Design review of a minibinder against an Elusimicrobiota four-helix bundle

The target was a four-helix bundle protein from an unclassified member of the Elusimicrobiota, possibly one domain of a longer chain. The binder was a 94-residue miniprotein.

Target sequence: MSNDLDVITKTYDLILWCLPQIIKFPKTHRFTIGEKLENLLFDILGNLIEAKYTKNKMEILARTNIQLEKFRYFVRICKDMKFINIDRYEYLSRQINDIGNLIGGWLRQQHHQKGIG

Starting binder sequence: MKKLSKFTKARIKKFKKMGGSEDIAEAPELADKKLIKFFLPGASDKFVDELLAALKKENPDPEEIKKIIEKYEGELKTPNSPFLNFLIEEAANQ

Here is the predicted structure of the unmutated complex.
Amino acid sequence: MSNDLDVITKTYDLILWCLPQIIKFPKTHRFTIGEKLENLLFDILGNLIEAKYTKNKMEILARTNIQLEKFRYFVRICKDMKFINIDRYEYLSRQINDIGNLIGGWLRQQHHQKGIG
Amino acid sequence: MKKLSKFTKARIKKFKKMGGSEDIAEAPELADKKLIKFFLPGASDKFVDELLAALKKENPDPEEIKKIIEKYEGELKTPNSPFLNFLIEEAANQ
């Protein structure tokens, strides 16, 4: 998987994995930090889809990287508050890294195409 | 992976291997519905349900997807959104 569909697919898979976890958060946190996690993931997916159909992708992808870092910090908070165990935190961390690497590859591809054609 | 339903099934199987958690398998329908409602704010449950049903067919028909979008056009704030284009293209399976 080495194209824009690969990162969209990976992000969609992460959403499907996360939503059942968030539903199980304690009620007092589900509609606060849980909803923030959901919205961050949905925004990331939406930005990646938008990037697919936008010629100037660099600003969108840079914005998506910032959202991915926000998501990483919220995930750490969820681990520290014990909403997710260490195994789930490590899995999430790997997925975040993989998505970040795919975005980075997409950004480098954009610079290369502009410079060389 | 070209269809949302195949996409969901294959990914549930993969996620079970990564953690063995039944959590992964419990909400694919809920996740899809939440996702569509996020990108189509104001869309009725009927619109979302019809769209999901069409997308989950073994061989989604992009003309059926377009007709559903046209049927519920009054609920859309942006009828030519990138999300809708993405859904049509996923059905078309170029």

The site was entirely helical. One stretch of the target, from L5 to K24, included Y12, D13, L16, W17 and P20. A second, from E38 to Y53, included F42, L45, G46 and I49, while R88 and Y91 came from later in the chain.

All structures and outcomes here are model predictions, and none was tested experimentally. Each round made changes to the best binder so far, called the reference. The first reference was the starting design, which could not be placed on the target with confidence.

Round 1. With the binder change E89→D, the complex was predicted to be more stable. A defined pose emerged, in which D89, in the binder's fifth helix, lay against target Y53 and hydrogen-bonded to it. Aspartate keeps the charge of glutamate on a shorter, less flexible arm, which may have suited the tyrosine, although there was no reliable earlier pose for comparison. This variant became the reference.

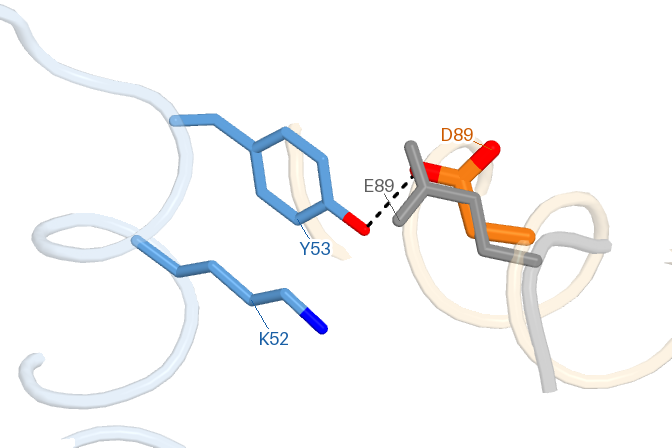
E89→D near target K52 and Y53, with the old side chain in gray, the new one in orange and target residues in blue. Only one of the repeated predictions is pictured each time, with dashes for its possible hydrogen bonds; the description keeps to bonds found in a majority of the models.

Round 2. The change F7→E, in the binder's first helix, fell far short of the reference in predicted binding. F7 had only grazed target T9, yet the variant had no reliable pose. So light a contact does not explain the loss. The ring may have supported the binder's own fold, or a glutamate may have been unwelcome near the acidic target D13. F7 was retained.

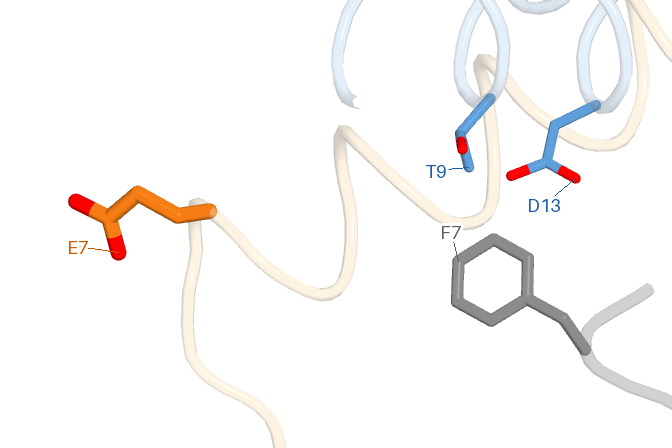
F7→E near target T9 and D13, with the variant laid onto the earlier pose.

Round 3. Between the reference and a variant with F83→Y and F86→S, the reference was by far the better predicted binder. Both positions lay in the fifth helix. F83 had brushed target I49, whereas F86 had nestled against target I8, I49 and Y53. The variant could not be placed confidently. A small, polar serine would leave that hydrophobic patch uncovered, making F86→S the likelier cause, though it was not tried alone. Both changes were dropped.

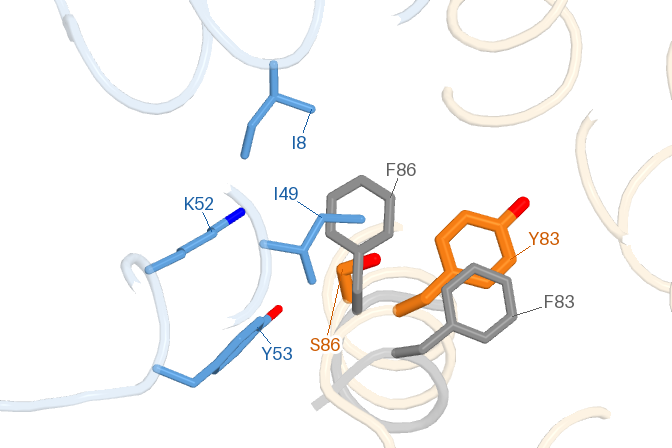
F86→S and F83→Y with target I8, I49, K52 and Y53, the variant laid onto the earlier pose.

Round 4. Against the reference, the set L30→F, A31→I, N85→D and F86→Y was computed to bind much more weakly. In the second helix, L30 had lightly touched target I23, and A31 had skimmed target I15, L16 and L19. In the fifth, N85 had rested on target Y53 beside F86. No dependable pose remained. Extra bulk at 30 and 31, a charge at 85 or a hydroxyl in the nonpolar patch around 86 could each have interfered. The reference stood.

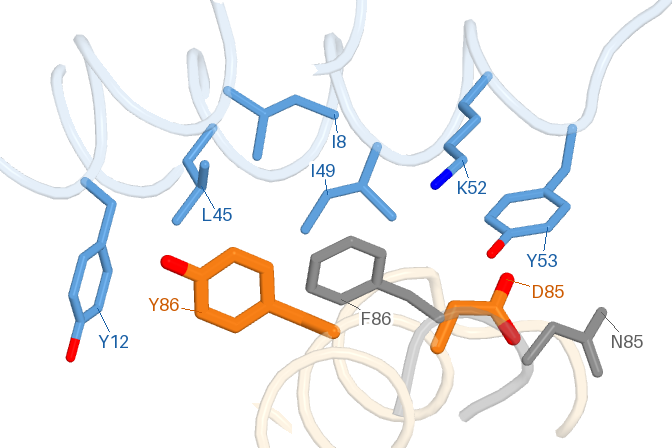
F86→Y and N85→D with target I8, Y12, L45, I49, K52 and Y53, the variant laid onto the earlier pose.

Round 5. A binder carrying P28→V and A53→K was expected to bind far more tightly than the reference. P28, in the second helix, had barely reached target Y12 and L16, while V28 settled against L16. Position 53, in the third helix, made no lasting target contact in either form. Elsewhere, binder F7 met target L16, L30 met target I23, and the M18 backbone hydrogen-bonded to target W17. Valine offers a branched hydrophobic surface and restores the backbone NH that proline lacks, so it plausibly helped both packing and helix, but its share was not isolated. Both changes were kept.

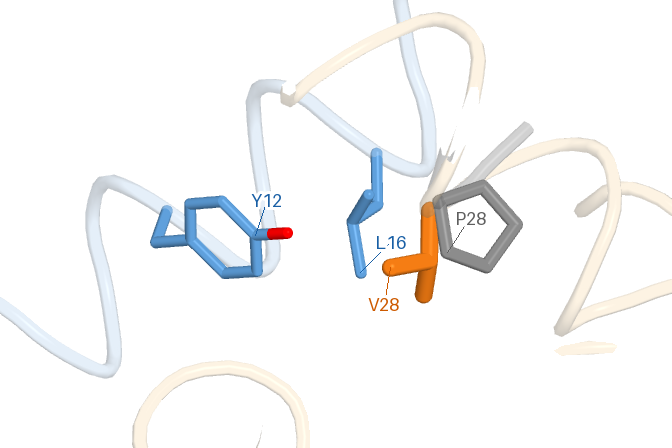
P28→V beside target Y12 and L16.

Round 6. After K3→I, K14→R, E73→G and N85→K, predicted binding improved. Position 3 in the first helix and position 73 in the fourth had no persistent target contact before or after. K85 leaned on target Y53 as the asparagine had. R14, in the first helix, came close to target R94, a potentially repulsive pairing that the lysine had not made. The gains appeared at unchanged positions: binder F39 met target L45, and E90 formed a salt bridge with target K52. A subtle reseating may have been responsible, but no single change could be credited. All four were carried forward.

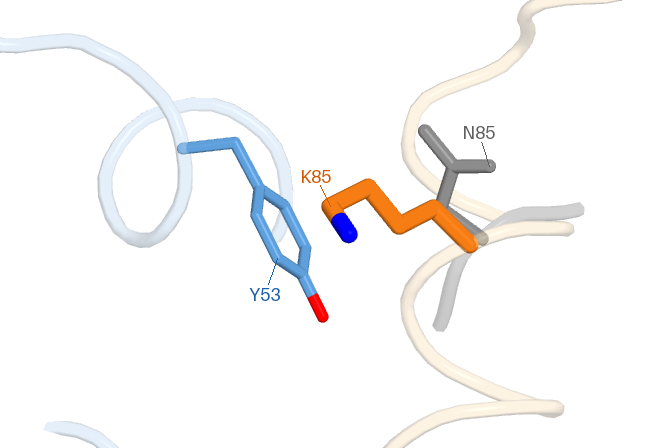
N85→K beside target Y53.

Round 7. With D32→E alone, the modelled complex was much less stable. D32, in the second helix, had hydrogen-bonded to target Y12, whereas the longer glutamate lay against target L16. Binder A27, A31 and L35 gained contacts with target P20, L19 and I15, respectively. However, the G19 backbone lost its hydrogen bond to target Q21, L30 left target L19, and F38 left target D43. One extra methylene had apparently shifted contacts along the whole helix, and in this background the trade seemed a poor one. D32 stayed.

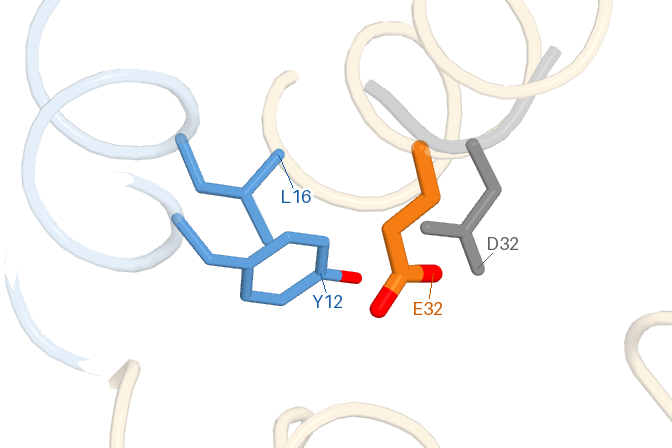
D32→E beside target Y12 and L16.

Round 8. The set V28→F, F39→G, F83→Y and E90→Q greatly underperformed the reference in the prediction. V28 had sat on target L16, and F39, at the far end of the second helix, had covered target F42, L45 and G46. F83 had been marginal at target I49, and E90 had paired with target K52. The variant had no trustworthy pose. Glycine removed a whole ring and glutamine removed a charge, while phenylalanine may have crowded position 28. These effects could not be separated, and none of the changes was kept.

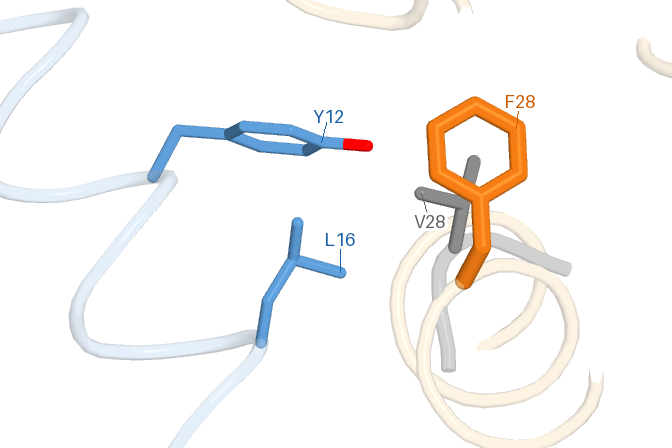
V28→F beside target Y12 and L16.

Round 9. Of the reference and a variant with L4→F and D32→E, the reference was the better predicted binder. Position 4, in the first helix, touched target Y12 with either side chain, and E32 again exchanged the Y12 hydrogen bond for contact with target L16. The pose moved, bringing binder M1, R11 and F15 onto target L5, Y12 and P20. The backbone hydrogen bonds from M18 and G19 to target W17 and Q21 disappeared, as did the contact of L30 with target L19. The setback was smaller than with D32→E alone, so F4 may have compensated in part, but the reference was unchanged.

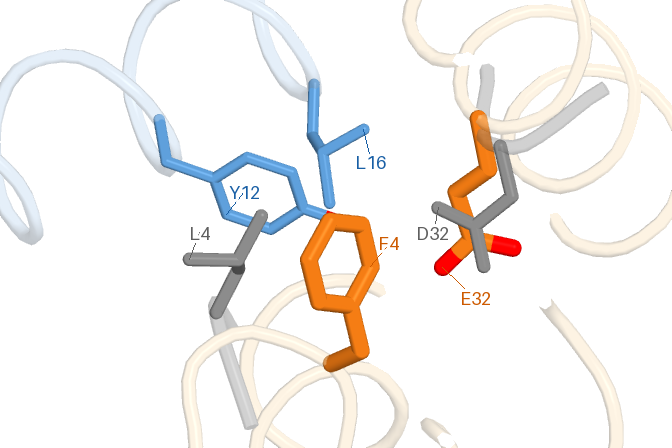
L4→F and D32→E near target Y12 and L16, with the old binder laid onto the new pose.

Round 10. Compared with the reference, F38→M, F39→D, P82→V and D89→Q gave far weaker predicted binding. F38 had lain on target F42 and D43, and F39 on target F42, L45 and G46. In the fifth helix, P82 had touched target E50 and D89 had hydrogen-bonded to target Y53. The pose became uncertain. A carboxylate at 39 looked especially ill suited to a nonpolar surface next to the acidic target D43, although three other contacts were altered with it. The set was discarded.

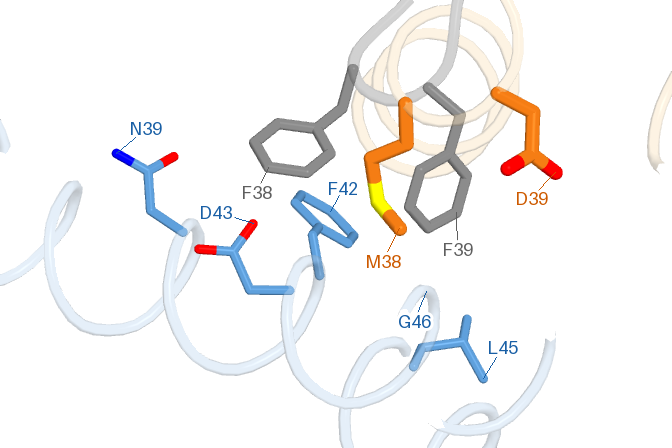
F38→M and F39→D with target N39, F42, D43, L45 and G46.

Round 11. The binder with G20→L, S21→G, E22→D and D32→E was expected to bind more tightly than the reference. The first three changes lay in the loop between its first two helices. G20 had hardly touched target W17 and Q21, but leucine packed against both. G21 gave up a faint contact with target P20, and position 22 stayed clear of the target. E32 once more moved from target Y12 to L16. Binder R11 gained target Y12 and L16, and R14 formed a salt bridge with target D13, while F7 left target L16 and the backbone bonds to target W17 and Q21 were lost. Since D32→E alone had been costly, the loop changes evidently made the difference, perhaps because leucine on the tryptophan ring made up for those bonds. This variant, E32 included, became the reference.

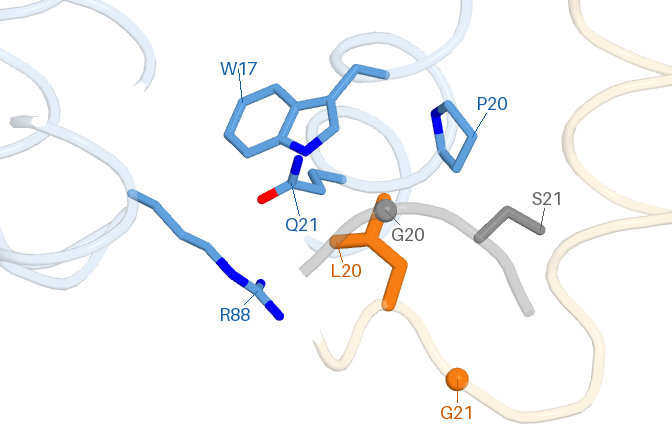
G20→L and S21→G with target W17, P20, Q21 and R88.

Round 12. Following L4→F and S5→E in the first helix, predicted binding was reduced. F4 contacted target Y12 just as leucine had, and position 5 made no stable target contact in either form. The contacts therefore did not account for the decline, and neither change was adopted.

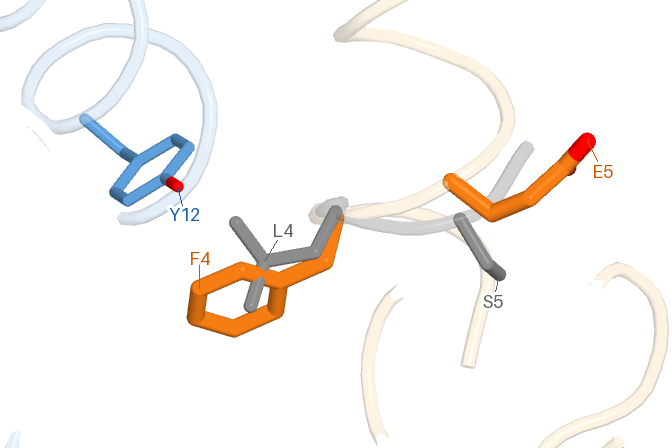
L4→F and S5→E near target Y12.

Round 13. With R14→H, L20→R, L35→N and F83→W, the complex was predicted to be far less stable. R14 had paired with target D13, and L20 had covered target W17 and Q21. L35, in the second helix, had fitted among target Y12, I15, F42 and L45, while F83 still only skimmed target I49. No convincing pose was found. A mostly neutral histidine would weaken the salt bridge, and polar replacements for two leucines would forfeit hydrophobic packing, so several causes were plausible. The reference was kept.

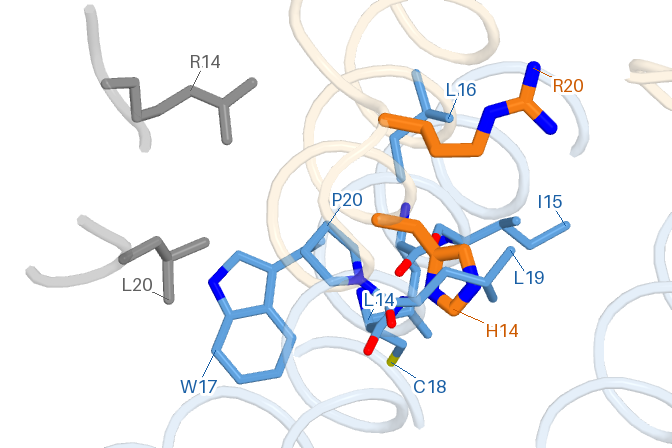
L20→R and R14→H with target L14 through P20, the variant laid onto the earlier pose.

Round 14. The change R11→K, in the first helix, left predicted binding far below that of the reference. R11 had stretched over target Y12 and L16 while forming a salt bridge with target D13. Lysine kept that bridge but touched only D13, and binder R14 lost its own bridge to the same residue. Positive charge was thus not enough. The broad, flat guanidinium group probably let arginine pack and pair at once, helping to position the helix. R11 remained.

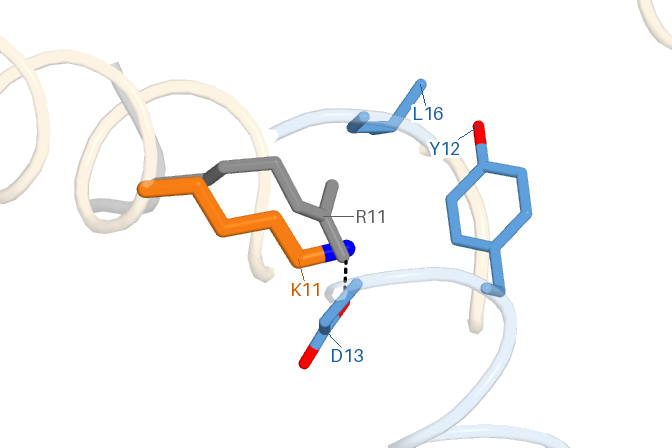
R11→K beside target Y12, D13 and L16.

Round 15. Between the reference and a variant with I3→E, F83→V, K85→N and D89→K, the prediction favored the reference. I3 had by now come to rest on target T9 and Y12, and glutamate lost both contacts. V83 grazed target I49 as phenylalanine had. N85 did not maintain the contact with target Y53, and K89 lay against that tyrosine without the hydrogen bond of D89. Binder L35 also lost target I15. Small losses in several places may have added up, and the set was dropped.

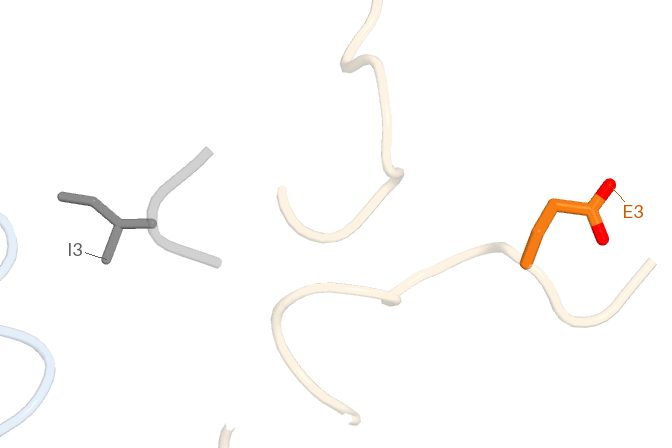
I3→E, with the old binder laid onto the new pose and no target residue close enough to be drawn.

Round 16. Relative to the reference, I3→N, M18→Y, F39→H and K85→G were computed to weaken binding greatly. I3 had touched target T9 and Y12, and M18, late in the first helix, had lain against target W17 and Y91. F39 had covered target L45 and G46, and K85 had rested on target Y53. The variant lacked a credible pose. Positions 3 and 39 became more polar, 18 became bulkier and stiffer, and 85 lost its side chain, so no one cause could be named. None was retained.

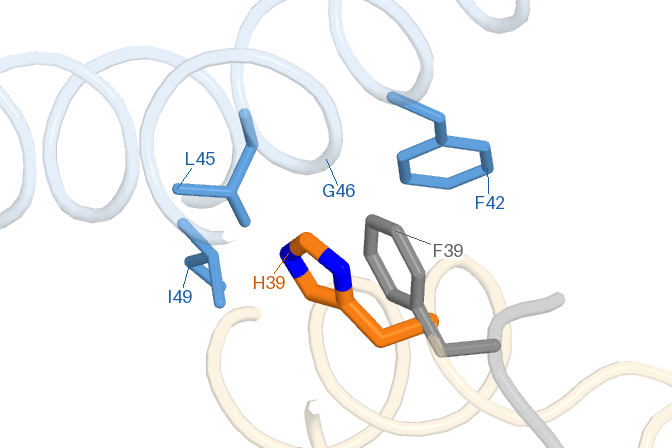
F39→H with target F42, L45, G46 and I49, the variant laid onto the earlier pose.

Round 17. A binder with F15→E and L35→M was expected to bind less tightly than the reference. F15, in the first helix, had packed against target L16 and W17, whereas glutamate made no lasting contact. M35 kept target Y12 and F42 but missed I15 and L45. Binder R11 turned toward target W17, losing Y12 and its bridge to D13. K34 gained packing on target E38, and the G19 backbone lost a hydrogen bond to target R88. Both changes thinned the hydrophobic contact, which probably loosened the neighbors, and both were set aside.

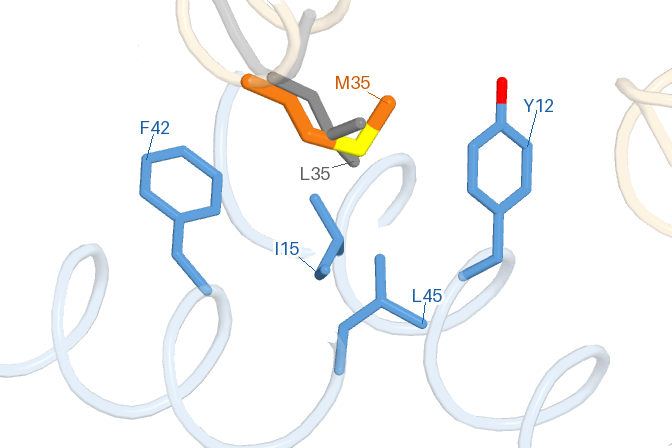
L35→M among target Y12, I15, F42 and L45.

The best design was the round 11 variant, which had a confidently modelled interface and was predicted to bind far better than the start. It carried K3→I, K14→R, G20→L, S21→G, E22→D, P28→V, D32→E, A53→K, E73→G, N85→K and E89→D.

Final binder sequence: MKILSKFTKARIKRFKKMGLGDDIAEAVELAEKKLIKFFLPGASDKFVDELLKALKKENPDPEEIKKIIEKYGGELKTPNSPFLKFLIDEAANQ

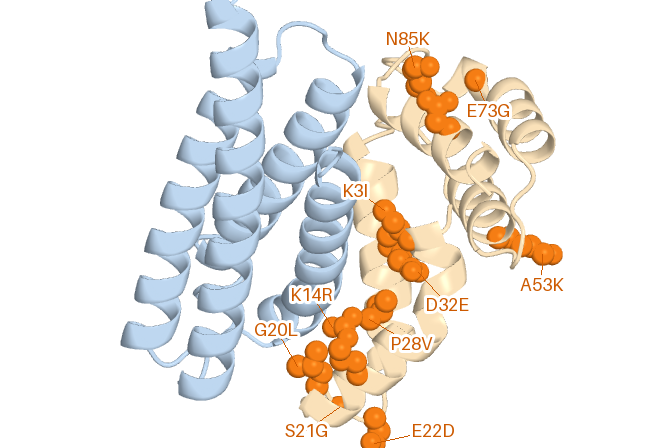
The final complex, with the target in pale blue, the binder in pale orange and side chains that differ from the start as orange spheres.

The predictions favored broad hydrophobic coverage of this target, edged with a few polar contacts. From the first helix and loop, binder I3 and L4 met target Y12, while F15, M18 and L20 gathered around target W17. From the second helix, I24 and A27 met target P20, V28 met L16, and A31 met L19. Binder L35, F38 and F39 together covered the patch around target F42 and L45, and F86 covered target I8, I49 and Y53. These positions appeared to want nonpolar side chains of about their present size, though most of that evidence came from combined changes.

Among polar residues, the predictions most clearly favored arginine at binder position 11 and aspartate at 89, facing target D13 and Y53, each supported by a single change. Binder R14 added a second bridge to target D13, K34 paired with target E38, and the G19 backbone bonded to target R88. The predictions argued against lysine at 11, glutamate at 7, and polar or tiny replacements at 15, 35, 39 and 86. Glutamate at 32 was tolerated with the altered loop but was unfavorable with the original one, so it should not be transferred alone.